# Fitting a nanobody to an acidic tail

How does a protein grip a site where charged and greasy groups sit side by side? Our target, immunity protein 51 of a polymorphic toxin system from Stackebrandtia, posed that problem. The sequence used ended in a loop with leucine, tryptophan and alanine between two aspartates, close to a helix and a strand. Covering such a surface means displacing water from polar groups that then need new partners.

The target sequence was: MTDTSQNKGFTHVKMVTGGHGSSIILSAGGPADAHLAGVFAEFGLEGSGYDWQSAVAGRLALDGTGVPDGVAFDSEAGMFCAYGSDTSGLLRIGAVVEGRLADAESLRAALTEVREKDLWAD

The starting nanobody was: QVQLVEYGGGSVQAGGYLRLSCVASGSIISVYNNGWYRQAPGKERELVASIRRSGRTNYADSVKGRFTISRDNAKNTVYLQMNSLKPEDTAVYYCAAVDVTTNYKTYWGQGTQVTVSS

Nothing here was measured; every structure and every effect on binding was computed. Residues are numbered sequentially along each chain, without an antibody numbering scheme.

At the start, binder Asn33 in CDR1 hydrogen-bonded to the backbone of target Trp120. From CDR2, Ser50, Arg52 and Arg53 met the same tail, while CDR3 reached target Gln53, Ala57, Val67, Phe73 and Leu119. A script chose the replacements, always making them in the best binder so far, the current lead.

## 1. Asn33Leu and Thr102Ile

In predicted binding, Asn33Leu with Thr102Ile made the nanobody far inferior to the starting design. Binder Asn33 had bonded to the backbone of target Trp120, and binder Thr102 had paired backbone to backbone with target Phe73. The variant could not be placed reliably. Leucine's side chain cannot hydrogen-bond, which offered one explanation, but either replacement could have been responsible.

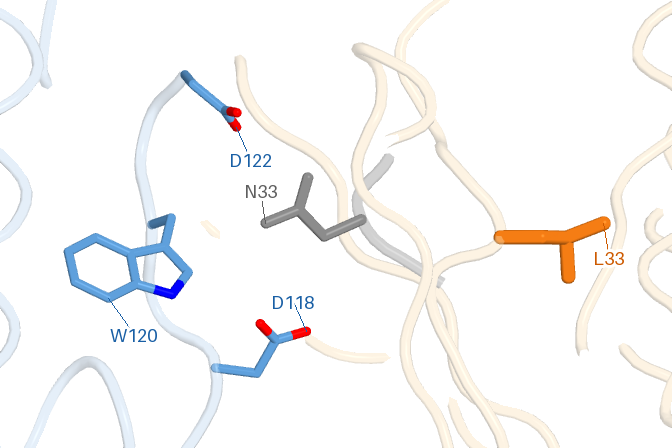
Asn33Leu is overlaid on the earlier pose near target Asp118, Trp120 and Asp122, with the old side chain gray, the new one orange and the target blue. Only one of the repeated predictions is pictured each time, with dashes for its possible hydrogen bonds; the description keeps to bonds found in a majority of the models.

## 2. Arg52Thr and Ser54Asp

Following Arg52Thr and Ser54Asp, computed affinity fell sharply. Binder Arg52 had formed salt bridges with target Asp118 and Asp122 and rested against Trp120, while binder Ser54 only grazed Asp122. No dependable pose emerged. Removing a positive charge and adding a negative one probably suited this acidic tail poorly.

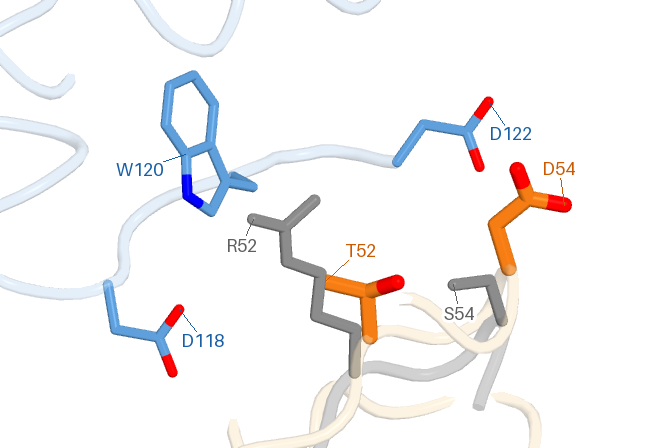
Arg52Thr and Ser54Asp are shown with target Asp118, Trp120 and Asp122.

## 3. Val98Leu

When Val98Leu was introduced, we saw tighter predicted binding. In CDR3, valine had made no lasting contact with the target, whereas leucine lay against target Leu119. Its extra carbon apparently let the hydrophobic side chains meet. Although binder Ser50 stopped packing against target Asp118, this variant became the current lead.

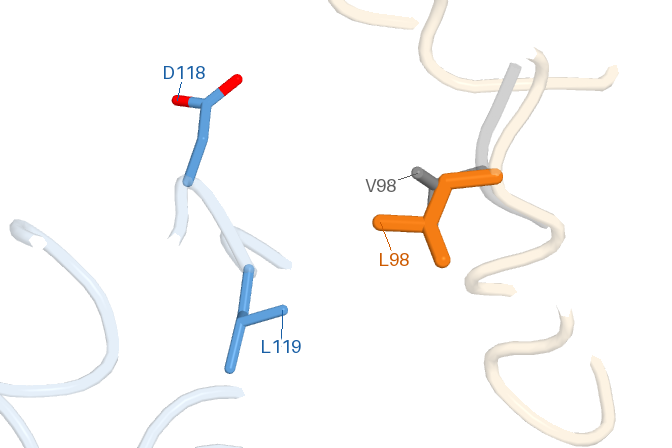
Val98Leu is shown with target Asp118 and Leu119.

## 4. Arg52Val

With Arg52Val, the modelled complex seemed much more loosely bound. In the current lead, binder Arg52 lay across target Trp120 and Asp122; valine kept only the Asp122 contact. A new hydrogen bond from binder Arg56 to that aspartate's backbone did not compensate. Arginine's reach to the tryptophan may therefore have mattered along with its charge.

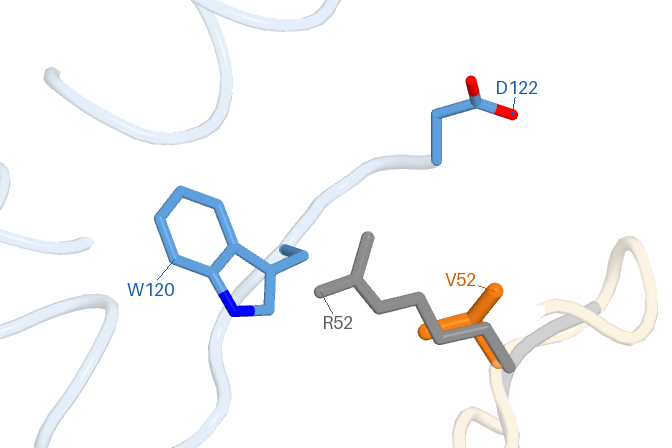
Arg52Val appears beside target Trp120 and Asp122.

## 5. Asn58Gln

For binding the target, Asn58Gln was predicted to leave the nanobody on par with the current lead. This CDR2 asparagine had brushed target Asp118, and the longer glutamine merely brushed Asp118 and Trp120, as one might expect at an interface's rim. Binder Arg52 regained a salt bridge with target Asp122, but the replacement was not kept.

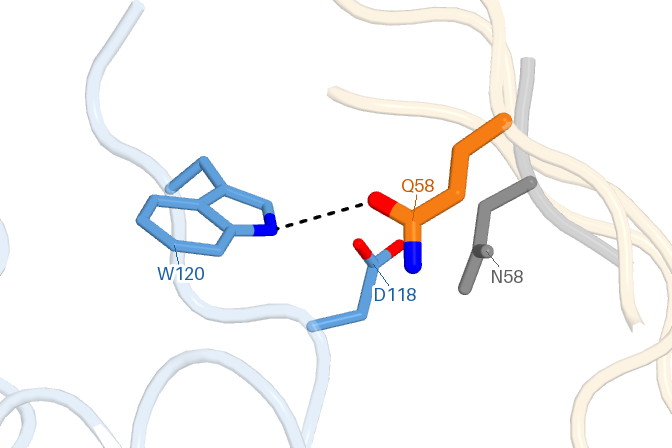
Asn58Gln appears beside target Asp118 and Trp120.

## 6. Asn103Gln

After Asn103Gln, predicted affinity rose above that of the current lead. The CDR3 asparagine had scarcely reached target Val67. Glutamine settled against it and hydrogen-bonded to the backbone of target Pro68 and Val71. One more methylene seemed to bring the same amide within range of these partners, and Gln103 was carried forward with Leu98.

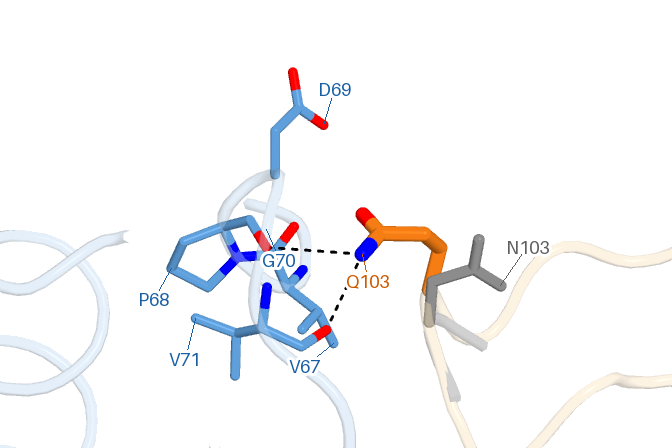
Asn103Gln is shown along the target stretch from Val67 to Val71.

## 7. Ser50Tyr and Tyr104Phe

Introducing Ser50Tyr and Tyr104Phe gave far looser computed binding. Binder Ser50 had hydrogen-bonded to target Asp118. Binder Tyr104, in CDR3, had bonded to target Gln53 while nestling among Ala57, Phe73 and Leu119. With no trustworthy pose for the variant, crowding at position 50 and the missing hydroxyl at 104 both remained possible causes.

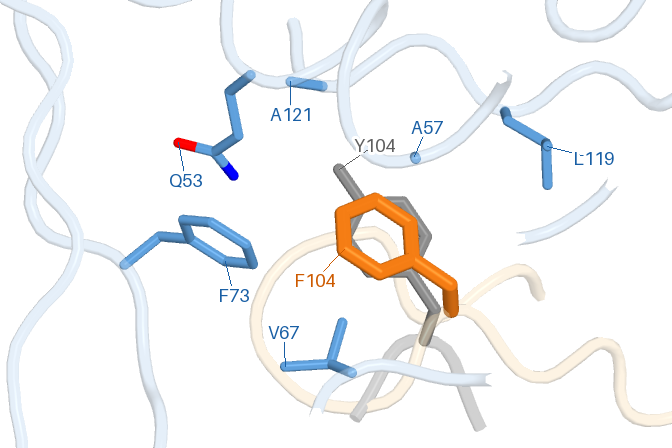
Tyr104Phe is shown among target Gln53, Ala57, Phe73 and Leu119.

## 8. Ser54His and Thr101Met

With Ser54His and Thr101Met, the predicted complex looked more loosely bound. Histidine kept serine's packing against target Asp122 and added a hydrogen bond. However, binder Thr101, which by now supplied the backbone pairing with target Phe73, gave way to a methionine that only skimmed it.

Binder Arg52 and Leu98 also lost their packing against target Asp122 and Leu119, respectively, and binder Tyr104 switched its hydrogen bond from target Gln53 to the Leu119 backbone. The losses plausibly outweighed the gains, though neither replacement was tested alone.

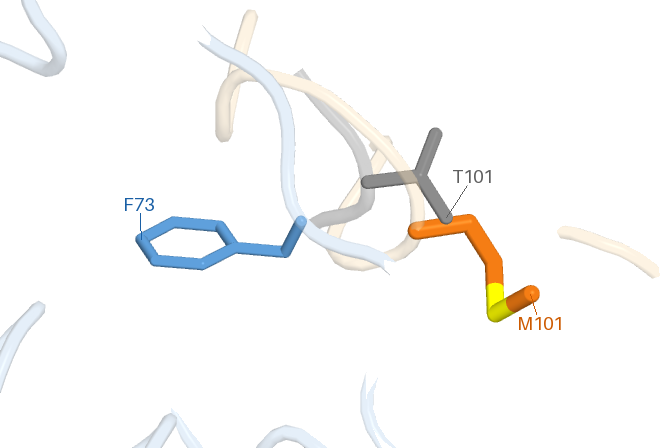
Thr101Met is shown next to target Phe73.

## 9. Leu98Ile

As a binder, the Leu98Ile variant was predicted to be far inferior to the current lead. Leucine had leaned on target Leu119; isoleucine lost that contact and only grazed Asp118. Binder Tyr104 again traded target Gln53 for the Leu119 backbone. Since leucine and isoleucine are isomers, shape was the likely issue: isoleucine, like the original valine, branches close to the backbone.

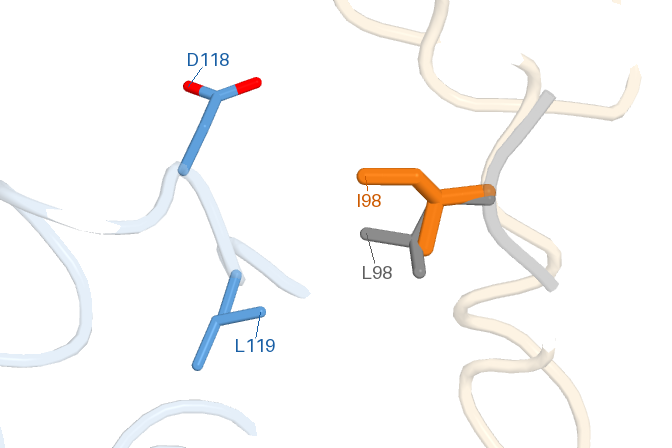
Leu98Ile appears with target Asp118 and Leu119.

## 10. Arg53Lys

Following Arg53Lys, modelled affinity decreased. Binder Arg53 had hydrogen-bonded to the backbone of target Ala121, but lysine found no stable partner. Both carry a positive charge, so the difference probably lay in the reach and bonding geometry of arginine's guanidinium group.

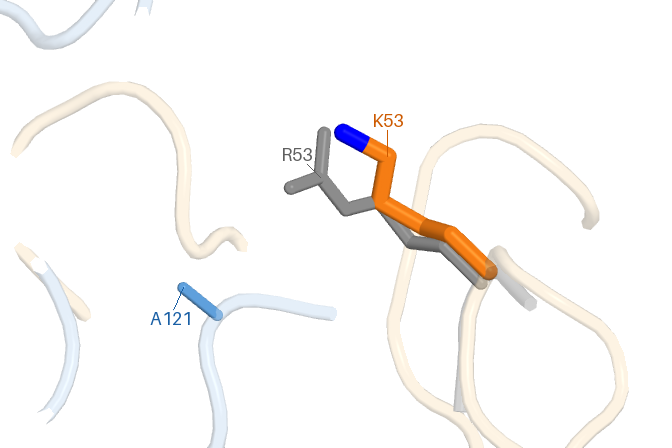
Arg53Lys is shown next to target Ala121.

## 11. Ser50Phe

When Ser50Phe went in, we saw much looser predicted binding. The binder lost the hydroxyl that had bonded to target Asp118, and no convincing pose was found. A bulky ring probably fitted badly here, which could also help explain the earlier variant containing Ser50Tyr.

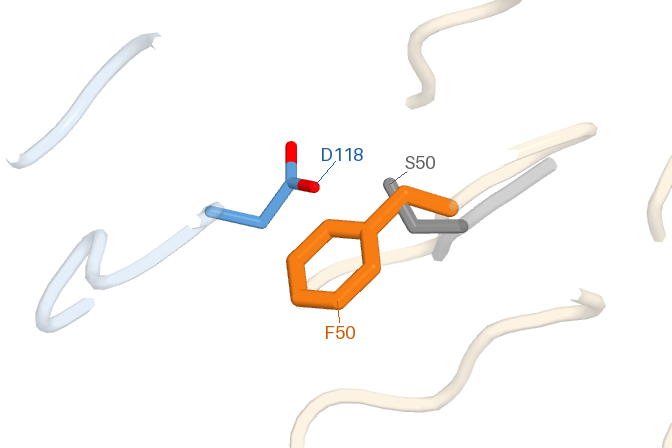
Ser50Phe is shown next to target Asp118.

## 12. Thr101Asp and Thr102His

With Thr101Asp and Thr102His, the computed complex seemed more tightly bound. Binder Asp101 preserved the backbone pairing with target Phe73, packed against that residue and added a hydrogen bond to target Gln53 on the helix. Binder position 102 stayed peripheral, with histidine lightly touching target Ala72 and Tyr83.

Elsewhere, binder Arg53 gained packing against target Asp122, and binder Tyr104 moved its bond from Gln53 to the Leu119 backbone. Binder Leu98 lost its packing against Leu119, and Gln103 its bond to target Pro68. The contacts pointed toward the aspartate, but credit belonged to the pair, and both entered the current lead.

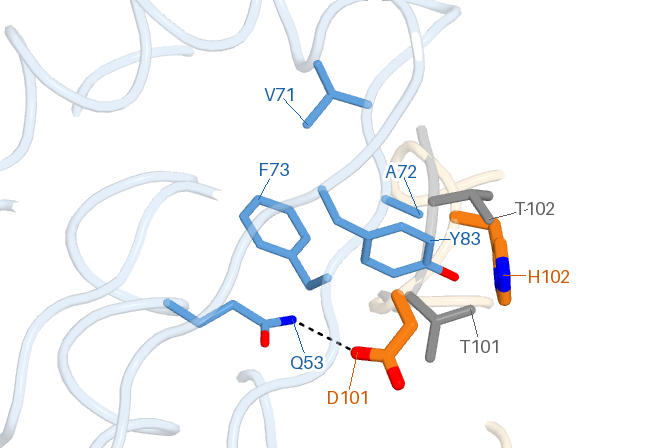
Thr101Asp and Thr102His are shown with target Gln53, Ala72, Phe73 and Tyr83.

## 13. Ser50Asp

In expected binding, Ser50Asp made the nanobody inferior to the current lead. Serine had offered a hydrogen bond to target Asp118, whereas aspartate placed a negative charge beside it. Repulsion was the likely cost, and a restored bond from binder Gln103 to the target Pro68 backbone did not offset it.

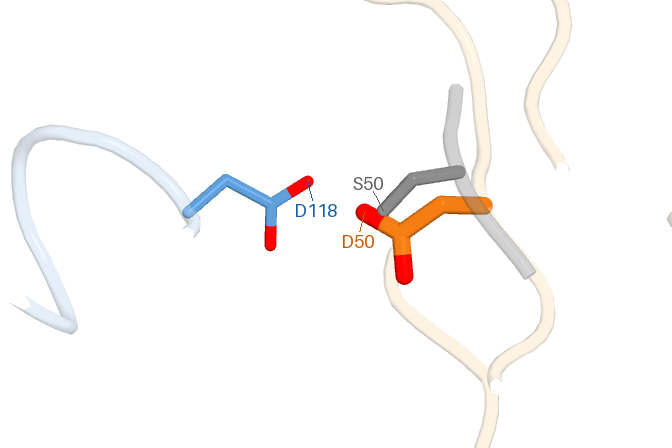
Ser50Asp appears beside target Asp118.

## 14. Arg53Phe

After Arg53Phe, predicted affinity dropped steeply. The ring packed against target Tyr50 and Asp122 but could not reproduce arginine's bond to the Ala121 backbone. Binder Arg52 and Ser54 gained bonds to Asp122, while binder Tyr104 gained packing against target Val67 and lost its bond to Leu119. The new contacts apparently could not replace those lost backbone bonds and the positive charge.

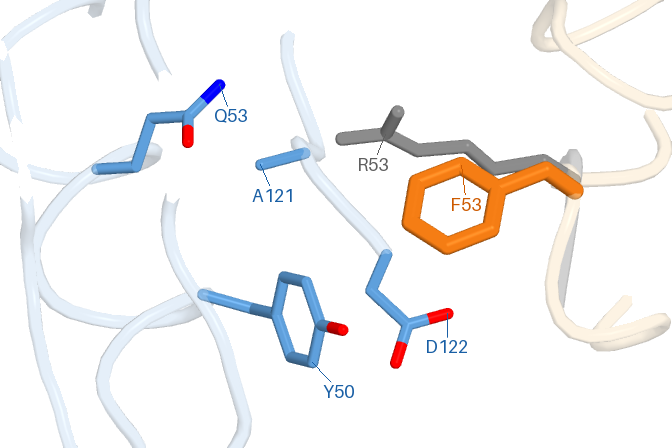
Arg53Phe is shown with target Tyr50, Gln53, Ala121 and Asp122.

## 15. Asn33Leu and Gln103Arg

Introducing Asn33Leu and Gln103Arg produced far looser modelled binding. Binder Leu33 lost asparagine's bond to the target Trp120 backbone and made no persistent contact. Binder Arg103 formed a salt bridge with target Asp69, but gave up glutamine's packing against Val67 and its bonds to the Asp69 and Val71 backbone. Backbone recognition thus suffered at both sites, and their shares of the loss could not be separated.

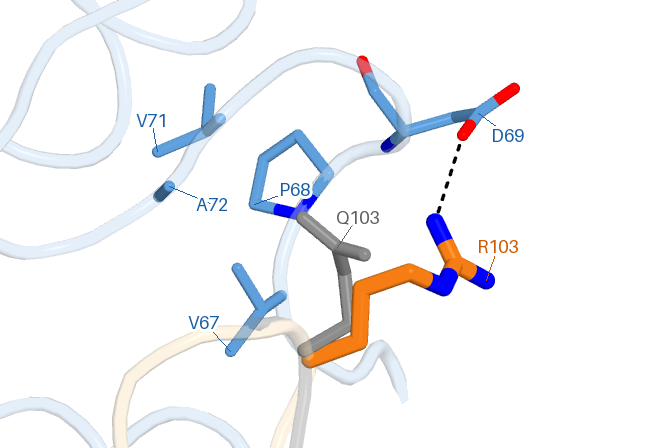
Gln103Arg is shown with target Val67, Asp69 and Val71.

## 16. Asn33Arg and Arg52Lys

With Asn33Arg and Arg52Lys, the predicted complex seemed much more weakly held. Binder Arg33 still bonded to the target Trp120 backbone and also reached that of Asp118, while binder Lys52 retained packing against Trp120 and Asp122. Both formed salt bridges with Asp118.

Those contacts alone did not explain the result. However, binder Leu47 and Ser50 lost their hold on Asp118, and binder Ser54 its bond to the Asp122 backbone, so the new pairings may have displaced existing ones.

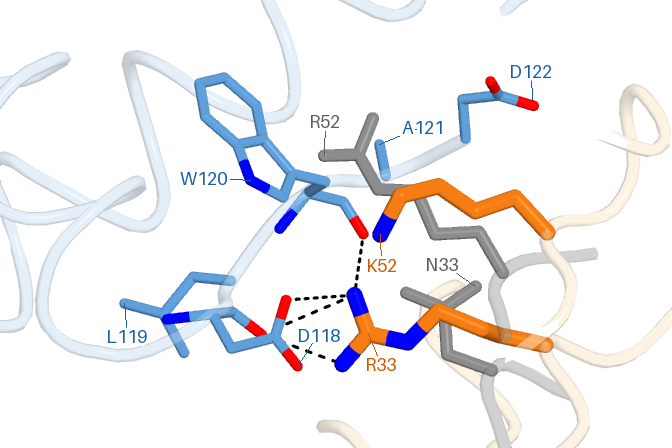
Asn33Arg and Arg52Lys are shown along the target tail from Asp118 to Asp122.

## 17. Tyr104Phe

On its own, Tyr104Phe made the nanobody inferior to the current lead in computed binding. The ring still sat against target Ala57 and Leu119, but the hydrogen bond to the Leu119 backbone disappeared. Binder Gln103 regained its bond to target Pro68 without making up the difference, suggesting that tyrosine's hydroxyl contributed beyond the ring's packing.

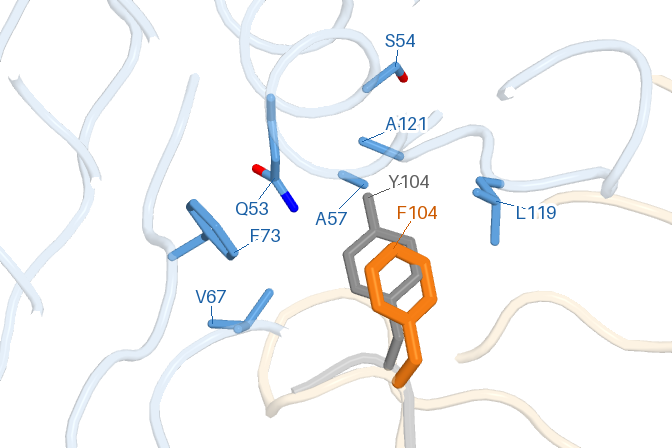
Tyr104Phe appears among target Gln53, Ala57, Phe73 and Leu119.

## 18. Arg53Met

Following Arg53Met, predicted affinity declined. Arginine had bonded to the target Ala121 backbone and rested on Asp122; methionine only brushed them. Binder Asn58 gained a bond to target Asp118, while binder Gln103 lost one to the Asp69 backbone. A long, flexible side chain seemed insufficient without arginine's polar tip.

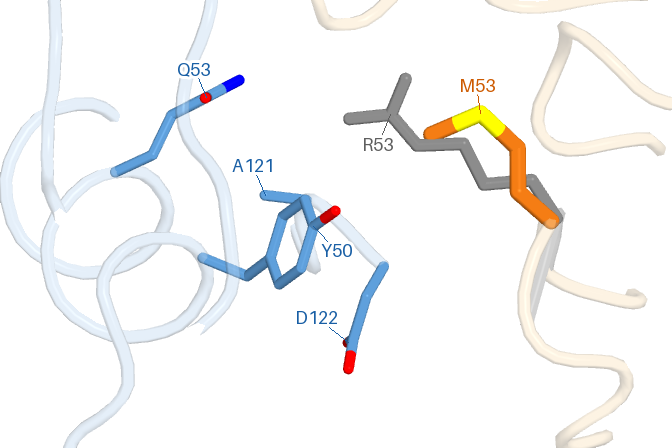
Arg53Met is shown with target Tyr50, Gln53, Ala121 and Asp122.

## The final design and the target's preferences

The best design was variant 12, carrying Val98Leu, Thr101Asp, Thr102His and Asn103Gln, all in CDR3. It was predicted to bind far better than the starting nanobody, and its interface was modelled with confidence.

Its sequence was: QVQLVEYGGGSVQAGGYLRLSCVASGSIISVYNNGWYRQAPGKERELVASIRRSGRTNYADSVKGRFTISRDNAKNTVYLQMNSLKPEDTAVYYCAALDVDHQYKTYWGQGTQVTVSS

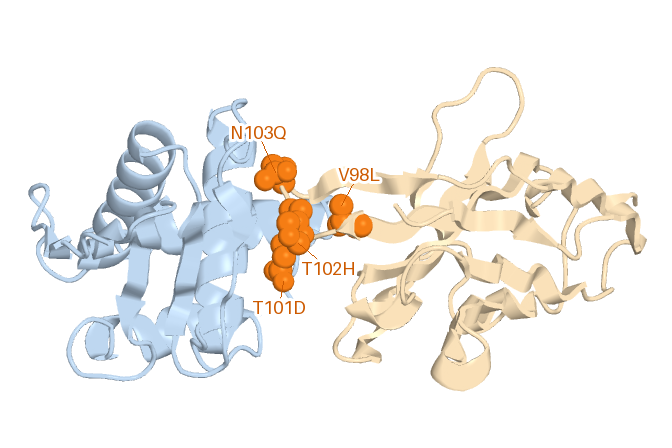
The whole final complex is shown with the target pale blue, the binder pale orange and the side chains that differ from the start as orange spheres.

Against the acidic tail, the predictions favored a small, neutral hydrogen-bond donor at binder position 50 and arginines at 52 and 53, the first lying across target Trp120 and the second reaching the Ala121 backbone. They also supported keeping binder Asn33, although it was never replaced alone.

In CDR3, they favored leucine over valine or isoleucine at 98, even though its packing did not persist in the final model. They preferred Asp101 and His102 as a pair, with backbone pairing to target Phe73 intact, glutamine at 103 to reach the target backbone around Val71, and tyrosine at 104 for both ring and hydroxyl.

They argued against an aromatic ring or negative charge at binder position 50, a short branched side chain at 52, and lysine, methionine or phenylalanine at 53. Overall, they favored side chains shaped to satisfy the target's backbone, and new salt bridges did not rescue variants that gave up established hydrogen bonds.